# Nanobody variants against acetolactate synthase

Our target is acetolactate synthase from Xanthomonadales, possibly a single domain of it: MRRMSCSLVLALDRAEGALLRVLGTIERRGWDVLAVNAASDAQAYTVNLTLGGSRDPEILCRQLQRLVDVQEVRLVGEG

Our starting binder is this nanobody, numbered sequentially along its chain: EVQLVESGGGLVQPGGSLTLSCAASGFSVSISAVAWYRQAPGKKRELVAGIGPDGTTKYMDSVKGRFTISRDNAKNSVYLQMNSLRAEDTAVYYCARIIVFEGSDRWEALSWGQGTLVTVSS

Here is the predicted structure of the unmutated complex.
């Protein structure tokens, strides 16, 4: 089975632990977290992710948007 | 819990105007993509207009120049100003929280309200 990569951009709630909870969910759904870049500003907590896996990344995006910590999910690219 | 409550629908004459409102709770409209959809009887629900967190807007072709989507971050609300209304605009209008698939240039609604009816007739 060939592993693929995908890139996501998330906007998270600024609550403590939000990033850790989201990363835990991603791993539990069968994705490897290959890169994380997180930055917080006055408006948002933005997380850029590179993930590895063989599952459908659109399904992951739908799963992530249902999380209370997640305000926005964008699927930016697939490798 | 995510909630979206639409209001402002009603009966209007052709050429008239209405402003629809969408009050959101459980998420912030300032950092989310939100859109208006509509569904006429016997037709599929279709995207009318959307606004992204950066203020970028998207409109279906038949409403460009007539409809304007905007938001008020302080009220956590999104609006659809509808001008020059036509009979074909008659539909139930729904506000929706959006997921963006940039590679396929698609927006998909995962949460929406109960809708507000707009009727355009003489």
């Amino acid at each position: 089975m060939r592993r693929m990569s995908c890139s996501l951009v998330l906007a998270l709630d600024r609550a403590e632990g939000a990033l850790l909870r989201v990363l835990g969910t991603i791993e539990r759904r069968g994705w490897d977290v290959l890169a994380v870049n997180a930055a917080s500003d006055a408006q948002a907590y933005t997380v850029n992710l590179t993930l590895g896996g063989s599952r459908d990344p659109e399904i992951l995006c739908r799963q992530l948007q249902r999380l209370v910590d997640v305000q926005e999910v964008r699927l930016v690219g697939e490798g | 819990e995510v909630q979206l409550v639409e209001s402002g629908g009603g009966l209007v004459q052709p050429g008239g105007s209405l402003t629809l409102s969408c009050a959101a709770s459980g998420f912030s409209v300032s950092i989310s993509a939100v859109a208006w959809y509509r569904q006429a009887p016997g037709k599929k629900r279709e995207l009318v207009a959307g606004i992204g967190p950066d203020g970028t807007t998207k409109y279906m072709d038949s409403v460009k120049g007539r409809f304007t989507i905007s938001r008020d971050n302080a009220k956590n609300s999104v609006y659809l100003q509808m001008n020059s209304l036509r009979a074909e605009d008659t539909a139930v209008y729904y506000c929706a929280r959006i997921i963006v698939f940039e590679g396929s240039d698609r927006w998909e609604a995962l949460s929406w309200g109960q809708g507000t009816l707009v009727t355009v007739s003489s």

Nothing here is measured in the laboratory; all structures and binding effects are computed predictions.

1. Should the binder carry F101Y in CDR3, its predicted affinity falls sharply. In the parent, meaning the best design so far, F101 rests against the target's E58, C61 and L75. Tyrosine adds only a hydroxyl, yet the variant cannot be placed reliably on the target, so there are no new contacts to explain the loss. We keep the starting design.

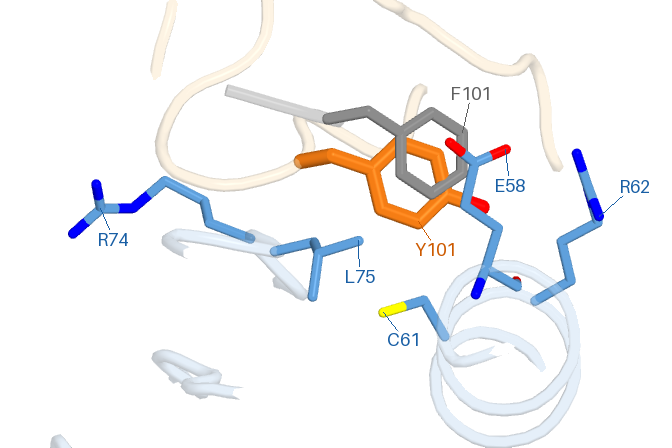
F101Y is overlaid on the parent's pose, with the old side chain gray, the new one orange, and target residues including E58, C61 and L75 blue. These views use one predicted model apiece and draw its polar contacts as dashes; only those that persist from model to model count as bonds in the text.

2. With F27H and A33Y in place in CDR1, the binder is predicted to fall far short of the parent. F27 only grazes target Q71, while A33 has a backbone hydrogen bond with target E72. The variant has no dependable binding mode. A tyrosine may be too bulky for the alanine's place, but we cannot separate the two substitutions, and neither is kept.

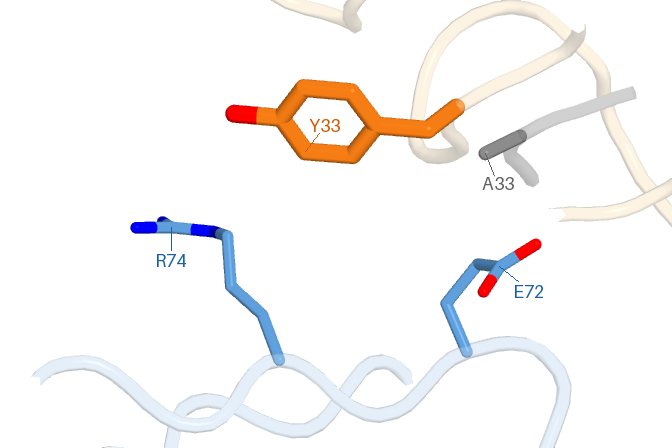
A33Y is shown beside target E72 and R74.

3. Once F27T in CDR1 and I98L in CDR3 are made, the modelled interaction is severely undermined. The parent's F27 hardly reaches target Q71, and I98 contacts target Q65 through a backbone hydrogen bond. Either side chain might help shape the binder's loops, but the variant's placement is uncertain and the cause stays open. The parent stands.

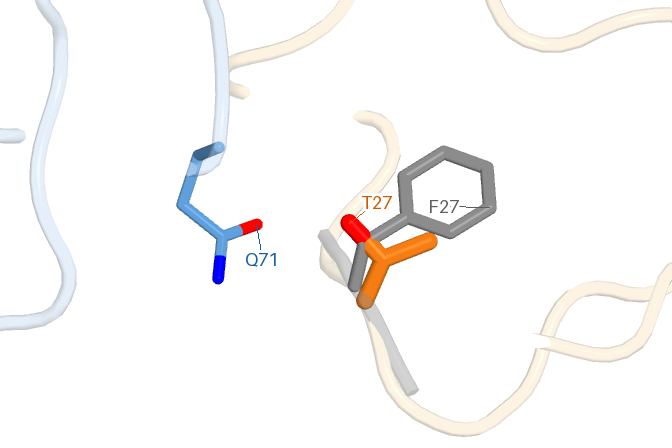
F27T is overlaid on the parent's pose near target Q71.

4. P53S in CDR2 is predicted to render the binder more potent than the parent at binding the target. Proline only brushes target E72, whereas serine forms a hydrogen bond with it. A small donor suits a carboxylate, which plausibly explains the gain. This variant becomes the parent.

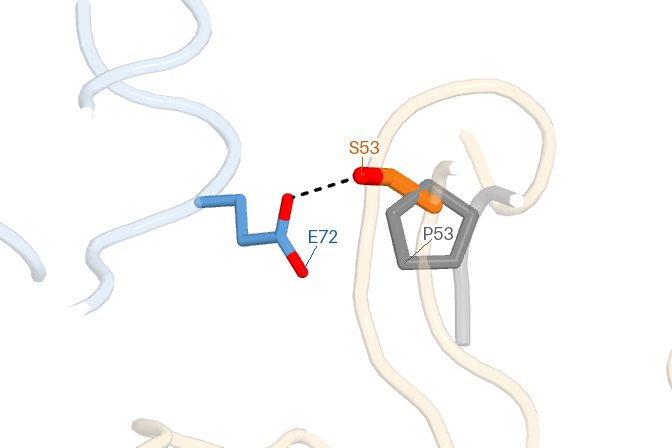
P53S is shown next to target E72.

5. The variant is V100Y in CDR3; computed affinity decreases relative to the parent. V100 pairs its backbone with those of V73 and L75 on a target strand and leans against R74. Tyrosine retains the L75 and R74 contacts but loses the V73 bond, and binder R97 stops packing against target Q65. The larger ring may disturb the backbone pairing. Valine stays.

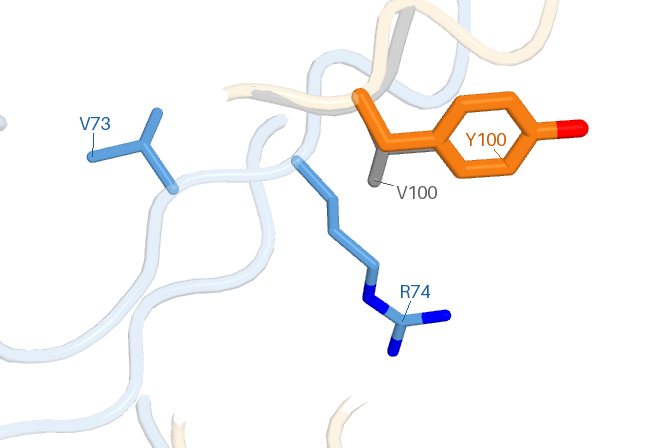
V100Y is shown with target V73 and R74.

6. So, the R97L variant versus the parent: the variant is predicted to bind far more weakly. R97, in CDR3, lies against target Q65 and hydrogen-bonds to the target backbone at V70 and Q71. Leucine's side chain cannot donate such bonds, which may be why no reliable complex emerges. We retain arginine.

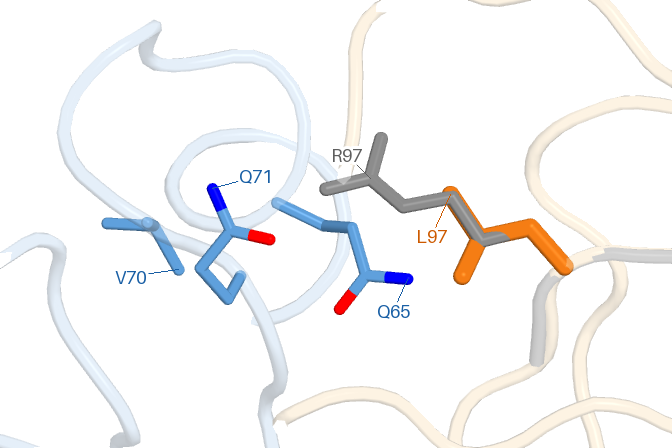
R97L is overlaid on the parent's pose beside target Q65, V70 and Q71.

7. Should the binder carry I31R in CDR1, its affinity is expected to fall. Isoleucine nestles against target Q43, A44 and Q71. Arginine keeps A44 and Q71 but loses Q43, and it brings a charge that finds no salt bridge, a likely cost at a packing position. The parent is unchanged.

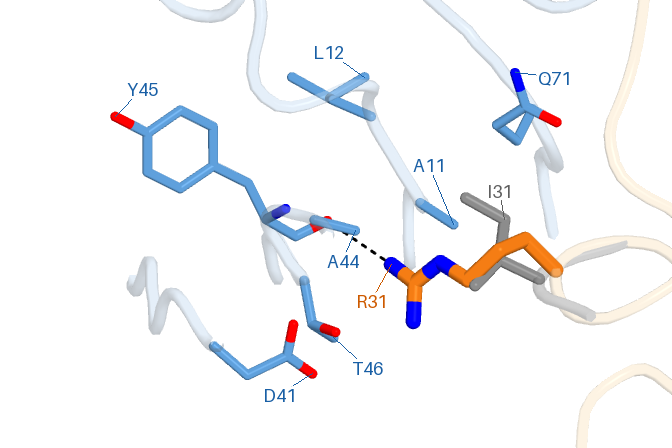
I31R is shown among target residues including A11, L12, A44 and Q71.

8. With S32D in CDR1 and I99D in CDR3, the binder greatly underperforms the parent in the prediction. S32 hydrogen-bonds to the backbone of target Q71, and I99 fits against target C61, R62, Q65 and V73, between helix and strand. The variant finds no convincing placement. Aspartate could be costly either as a poor hydrogen-bond donor or as a buried charge, and we drop both substitutions.

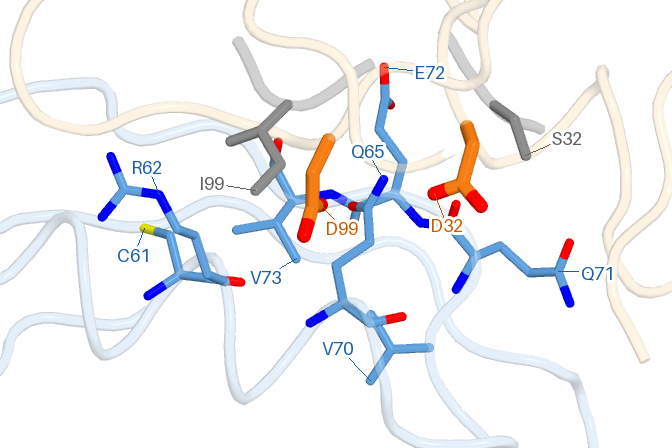
S32D and I99D are overlaid on the parent's pose near target C61, R62, Q65, Q71 and V73.

9. Once F27Y and R97L are made, the predicted interaction is greatly weakened. F27 has only a glancing contact with target Q71, while R97 bonds to the target backbone at V70 and Q71. The variant's binding mode is unresolved. R97L alone has a similarly large effect on this parent, so we learn little about F27Y. Neither goes forward.

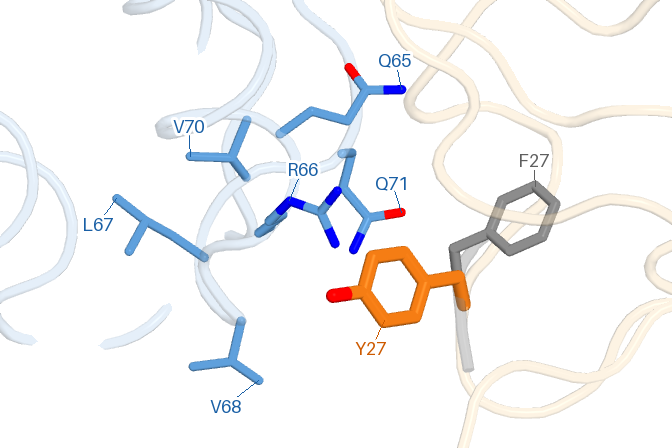
F27Y is overlaid on the parent's pose near target residues including Q65, V70 and Q71.

10. F101K is expected to render the binder much less potent at binding than the parent. The phenylalanine ring contacts target E58, C61 and L75. Lysine could in principle pair with E58, but no trustworthy complex appears, suggesting that a flexible, charged chain cannot replace the ring's packing. The parent stays.

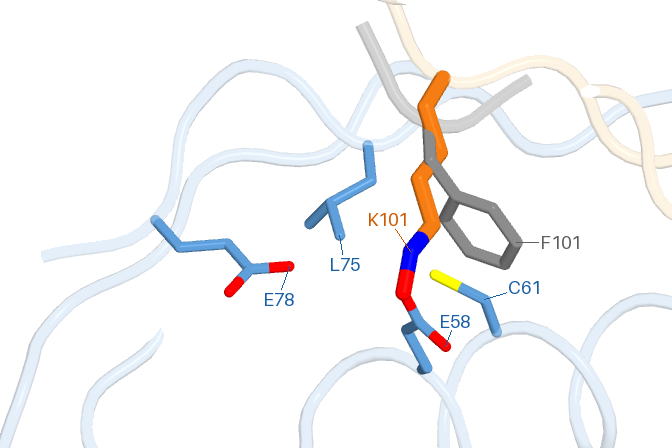
F101K is shown with target E58, C61, L75 and E78.

11. The variant is F101R; predicted affinity drops far below the parent's. Arginine offers a flat group where the ring meets target E58, C61 and L75, but this variant also lacks a reliable placement. Its charged, strongly hydrated tip is probably a poor partner for cysteine and leucine. We set it aside.

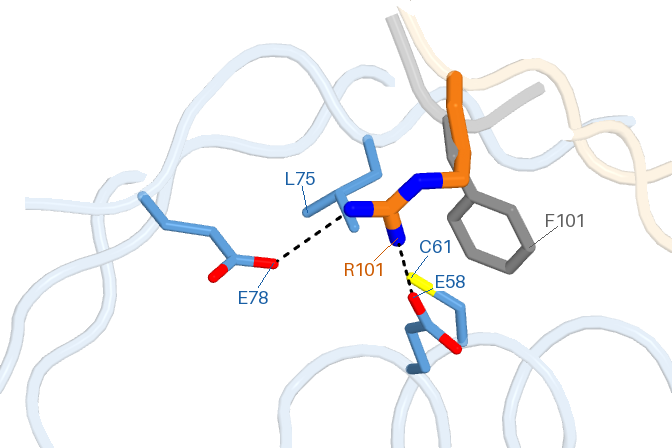
F101R is shown near target E58, C61, L75 and E78.

12. So, F101V versus the parent: the variant is modelled to bind much more weakly. Valine is hydrophobic but probably too short to span target E58, C61 and L75 as phenylalanine does, and its own contacts cannot be assigned with confidence. Nonpolar character alone seems insufficient, and the parent remains.

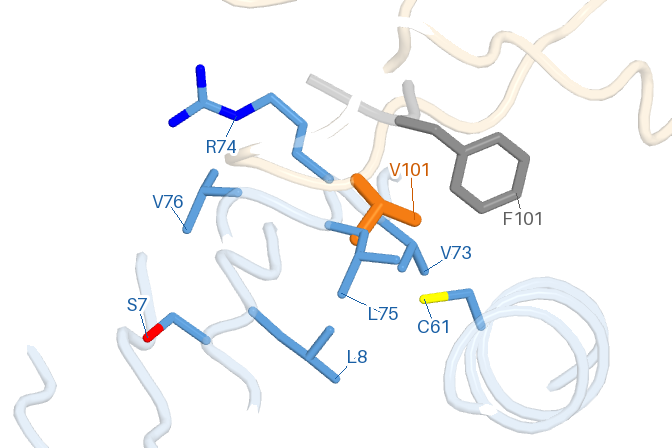
F101V is overlaid on the parent's pose near target residues including C61, V73 and L75.

13. Should the binder carry F101Y now, with P53S present, its predicted affinity rises. Tyrosine preserves the ring's packing against target E58, C61 and L75, and binder R106 no longer sits close to the like-charged target R62, which may ease repulsion. The same substitution fares very badly in variant 1, where P53S is absent. Its effect therefore depends on the background, though the contacts do not show why. This is our new parent.

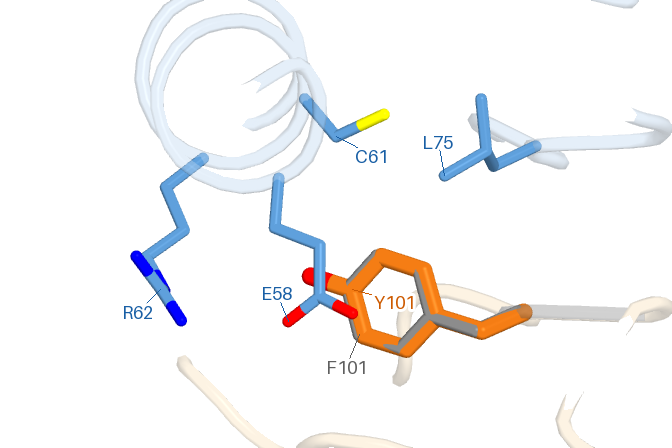
F101Y is shown with target E58, C61, R62 and L75.

14. With I31L in place, the binder roughly matches the parent in predicted affinity. Leucine keeps the contacts with target A44 and Q71 and gives up Q43. Arginine loses that same contact in variant 7, so its penalty more likely comes from its charge or length. We stay with isoleucine.

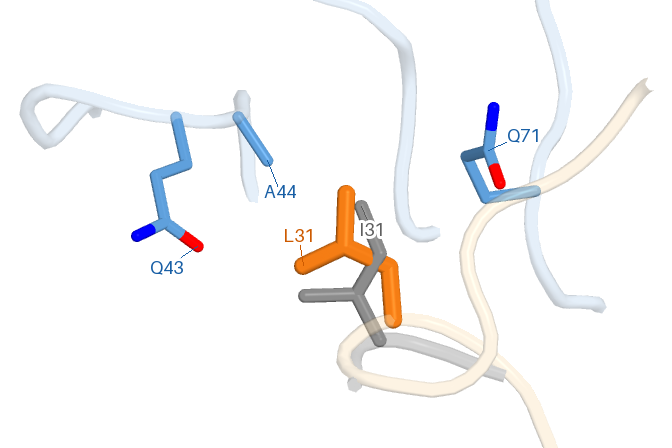
I31L is shown beside target Q43, A44 and Q71.

15. Once S28T in CDR1 and L110T in CDR3 are made, the computed interaction is strengthened. T28 keeps serine's backbone hydrogen bond with target Q71. L110 lies against target R62 and Q65, whereas T110 leaves R62 and both touches and hydrogen-bonds to Q65. Meanwhile, binder A33 loses its backbone bond with target E72. The new polar contact is a plausible source of the gain, but neither substitution is tested alone. Both go forward.

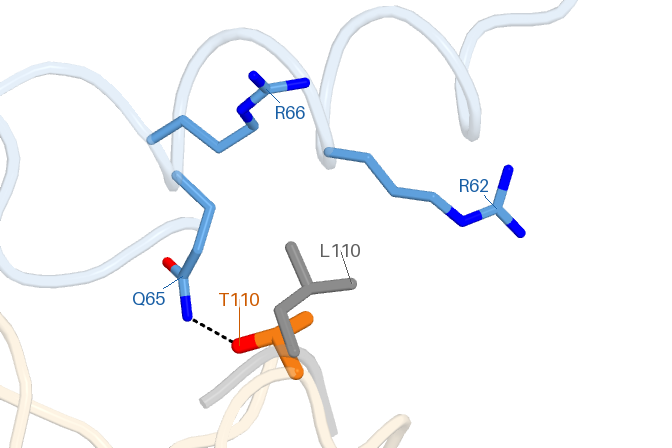
L110T is shown with target R62, Q65 and R66.

16. G103I in CDR3 is predicted to leave the binder about as potent at binding as the parent. Glycine scarcely meets target L75 and V76, while isoleucine lies along L75, V76, G77 and E78. The added contact brings no clear benefit, perhaps because losing glycine's backbone freedom offsets it. Glycine stays.

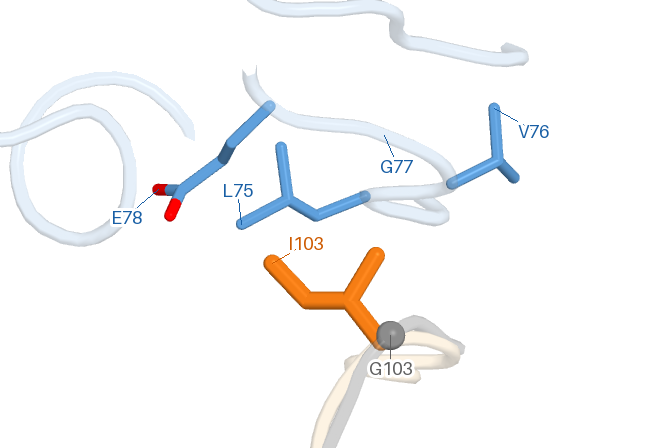
G103I is shown along target L75, V76, G77 and E78.

17. The variant is E102N in CDR3; modelled affinity decreases relative to the parent. Glutamate forms a salt bridge with target R74, pairs its backbone with L75 and rests on V76. The shorter, neutral asparagine keeps only the backbone pairing. Binder A33 regains its bond with target E72, but that apparently does not compensate. We keep E102.

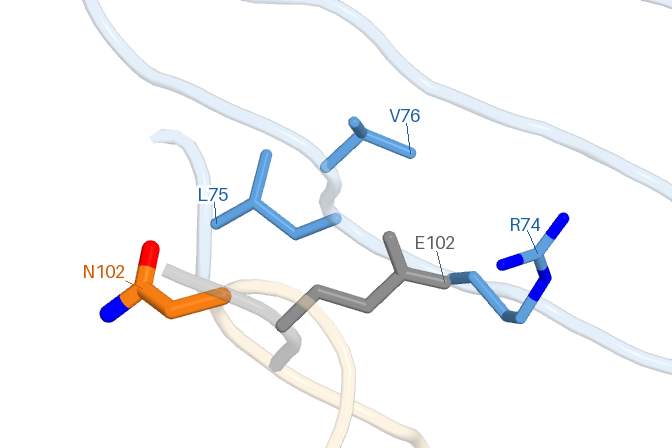
E102N is shown beside target R74, L75 and V76.

18. So, G52I in CDR2 versus the parent: the variant is predicted to bind more tightly. Glycine just skims target E72, and isoleucine makes only faint contact with E72 and R74, which hardly explains the gain. The branched side chain might steady the loop that carries S53. This variant becomes the parent.

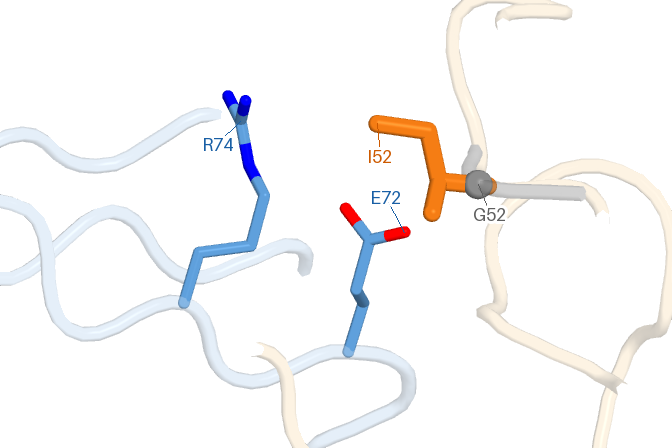
G52I is shown near target E72 and R74.

19. Should the binder carry F27N and I99L, its affinity is expected to fall steeply. N27 has no stable target contact in place of phenylalanine's light touch on Q71. L99 keeps target C61, R62 and V73 but loses Q65. CDR1 also rearranges its contacts: T28 loses target Q71 and I31 loses A44 and Q71, while V29 now meets target D13 and Q71, and S30 gains a backbone bond with D13. This suggests that F27 supports the loop, although either substitution could be responsible. Neither is kept.

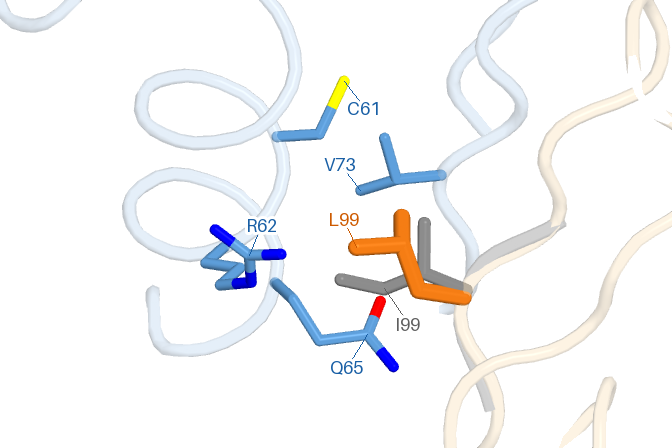
I99L is shown with target C61, R62, Q65 and V73.

The best design overall is variant 18, which carries S28T, G52I, P53S, F101Y and L110T. It is predicted to bind far better than the start, with a confidently modelled interface.

Its sequence is: EVQLVESGGGLVQPGGSLTLSCAASGFTVSISAVAWYRQAPGKKRELVAGIISDGTTKYMDSVKGRFTISRDNAKNSVYLQMNSLRAEDTAVYYCARIIVYEGSDRWEATSWGQGTLVTVSS

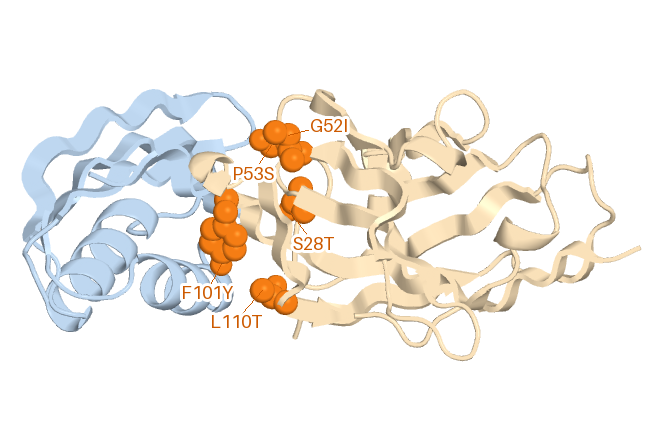
The whole final complex shows the target in pale blue and the binder in pale orange, with side chains that differ from the start as orange spheres.

What, then, does this target want? The predictions favor a CDR3 that bridges the target's helix and strand. On the binder, that means R97 donating hydrogen bonds to the target backbone, a hydrophobic I99, a compact V100 pairing with target V73 and L75, and an aromatic ring at 101, with tyrosine preferred once S53 is present. Complementary charges flank this core: binder E102 meets target R74, while binder R106 and E108, never varied here, pair with target E58 and R62, respectively.

Around that core, the predictions favor an aliphatic side chain at binder position 31, isoleucine at 52, and a small hydrogen-bond donor at 53 facing target E72. Threonines at 28 and 110 are favored as a pair, and binder T28 and S32 hold target Q71 through hydrogen bonds involving backbone.

They disfavor positive charge at binder positions 31 and 101, a short side chain at 101, a bulky ring at 100, and the loss of R97 or E102. Replacing binder F27, S32, A33, I98 or I99 also looks risky, though that evidence comes only from paired substitutions.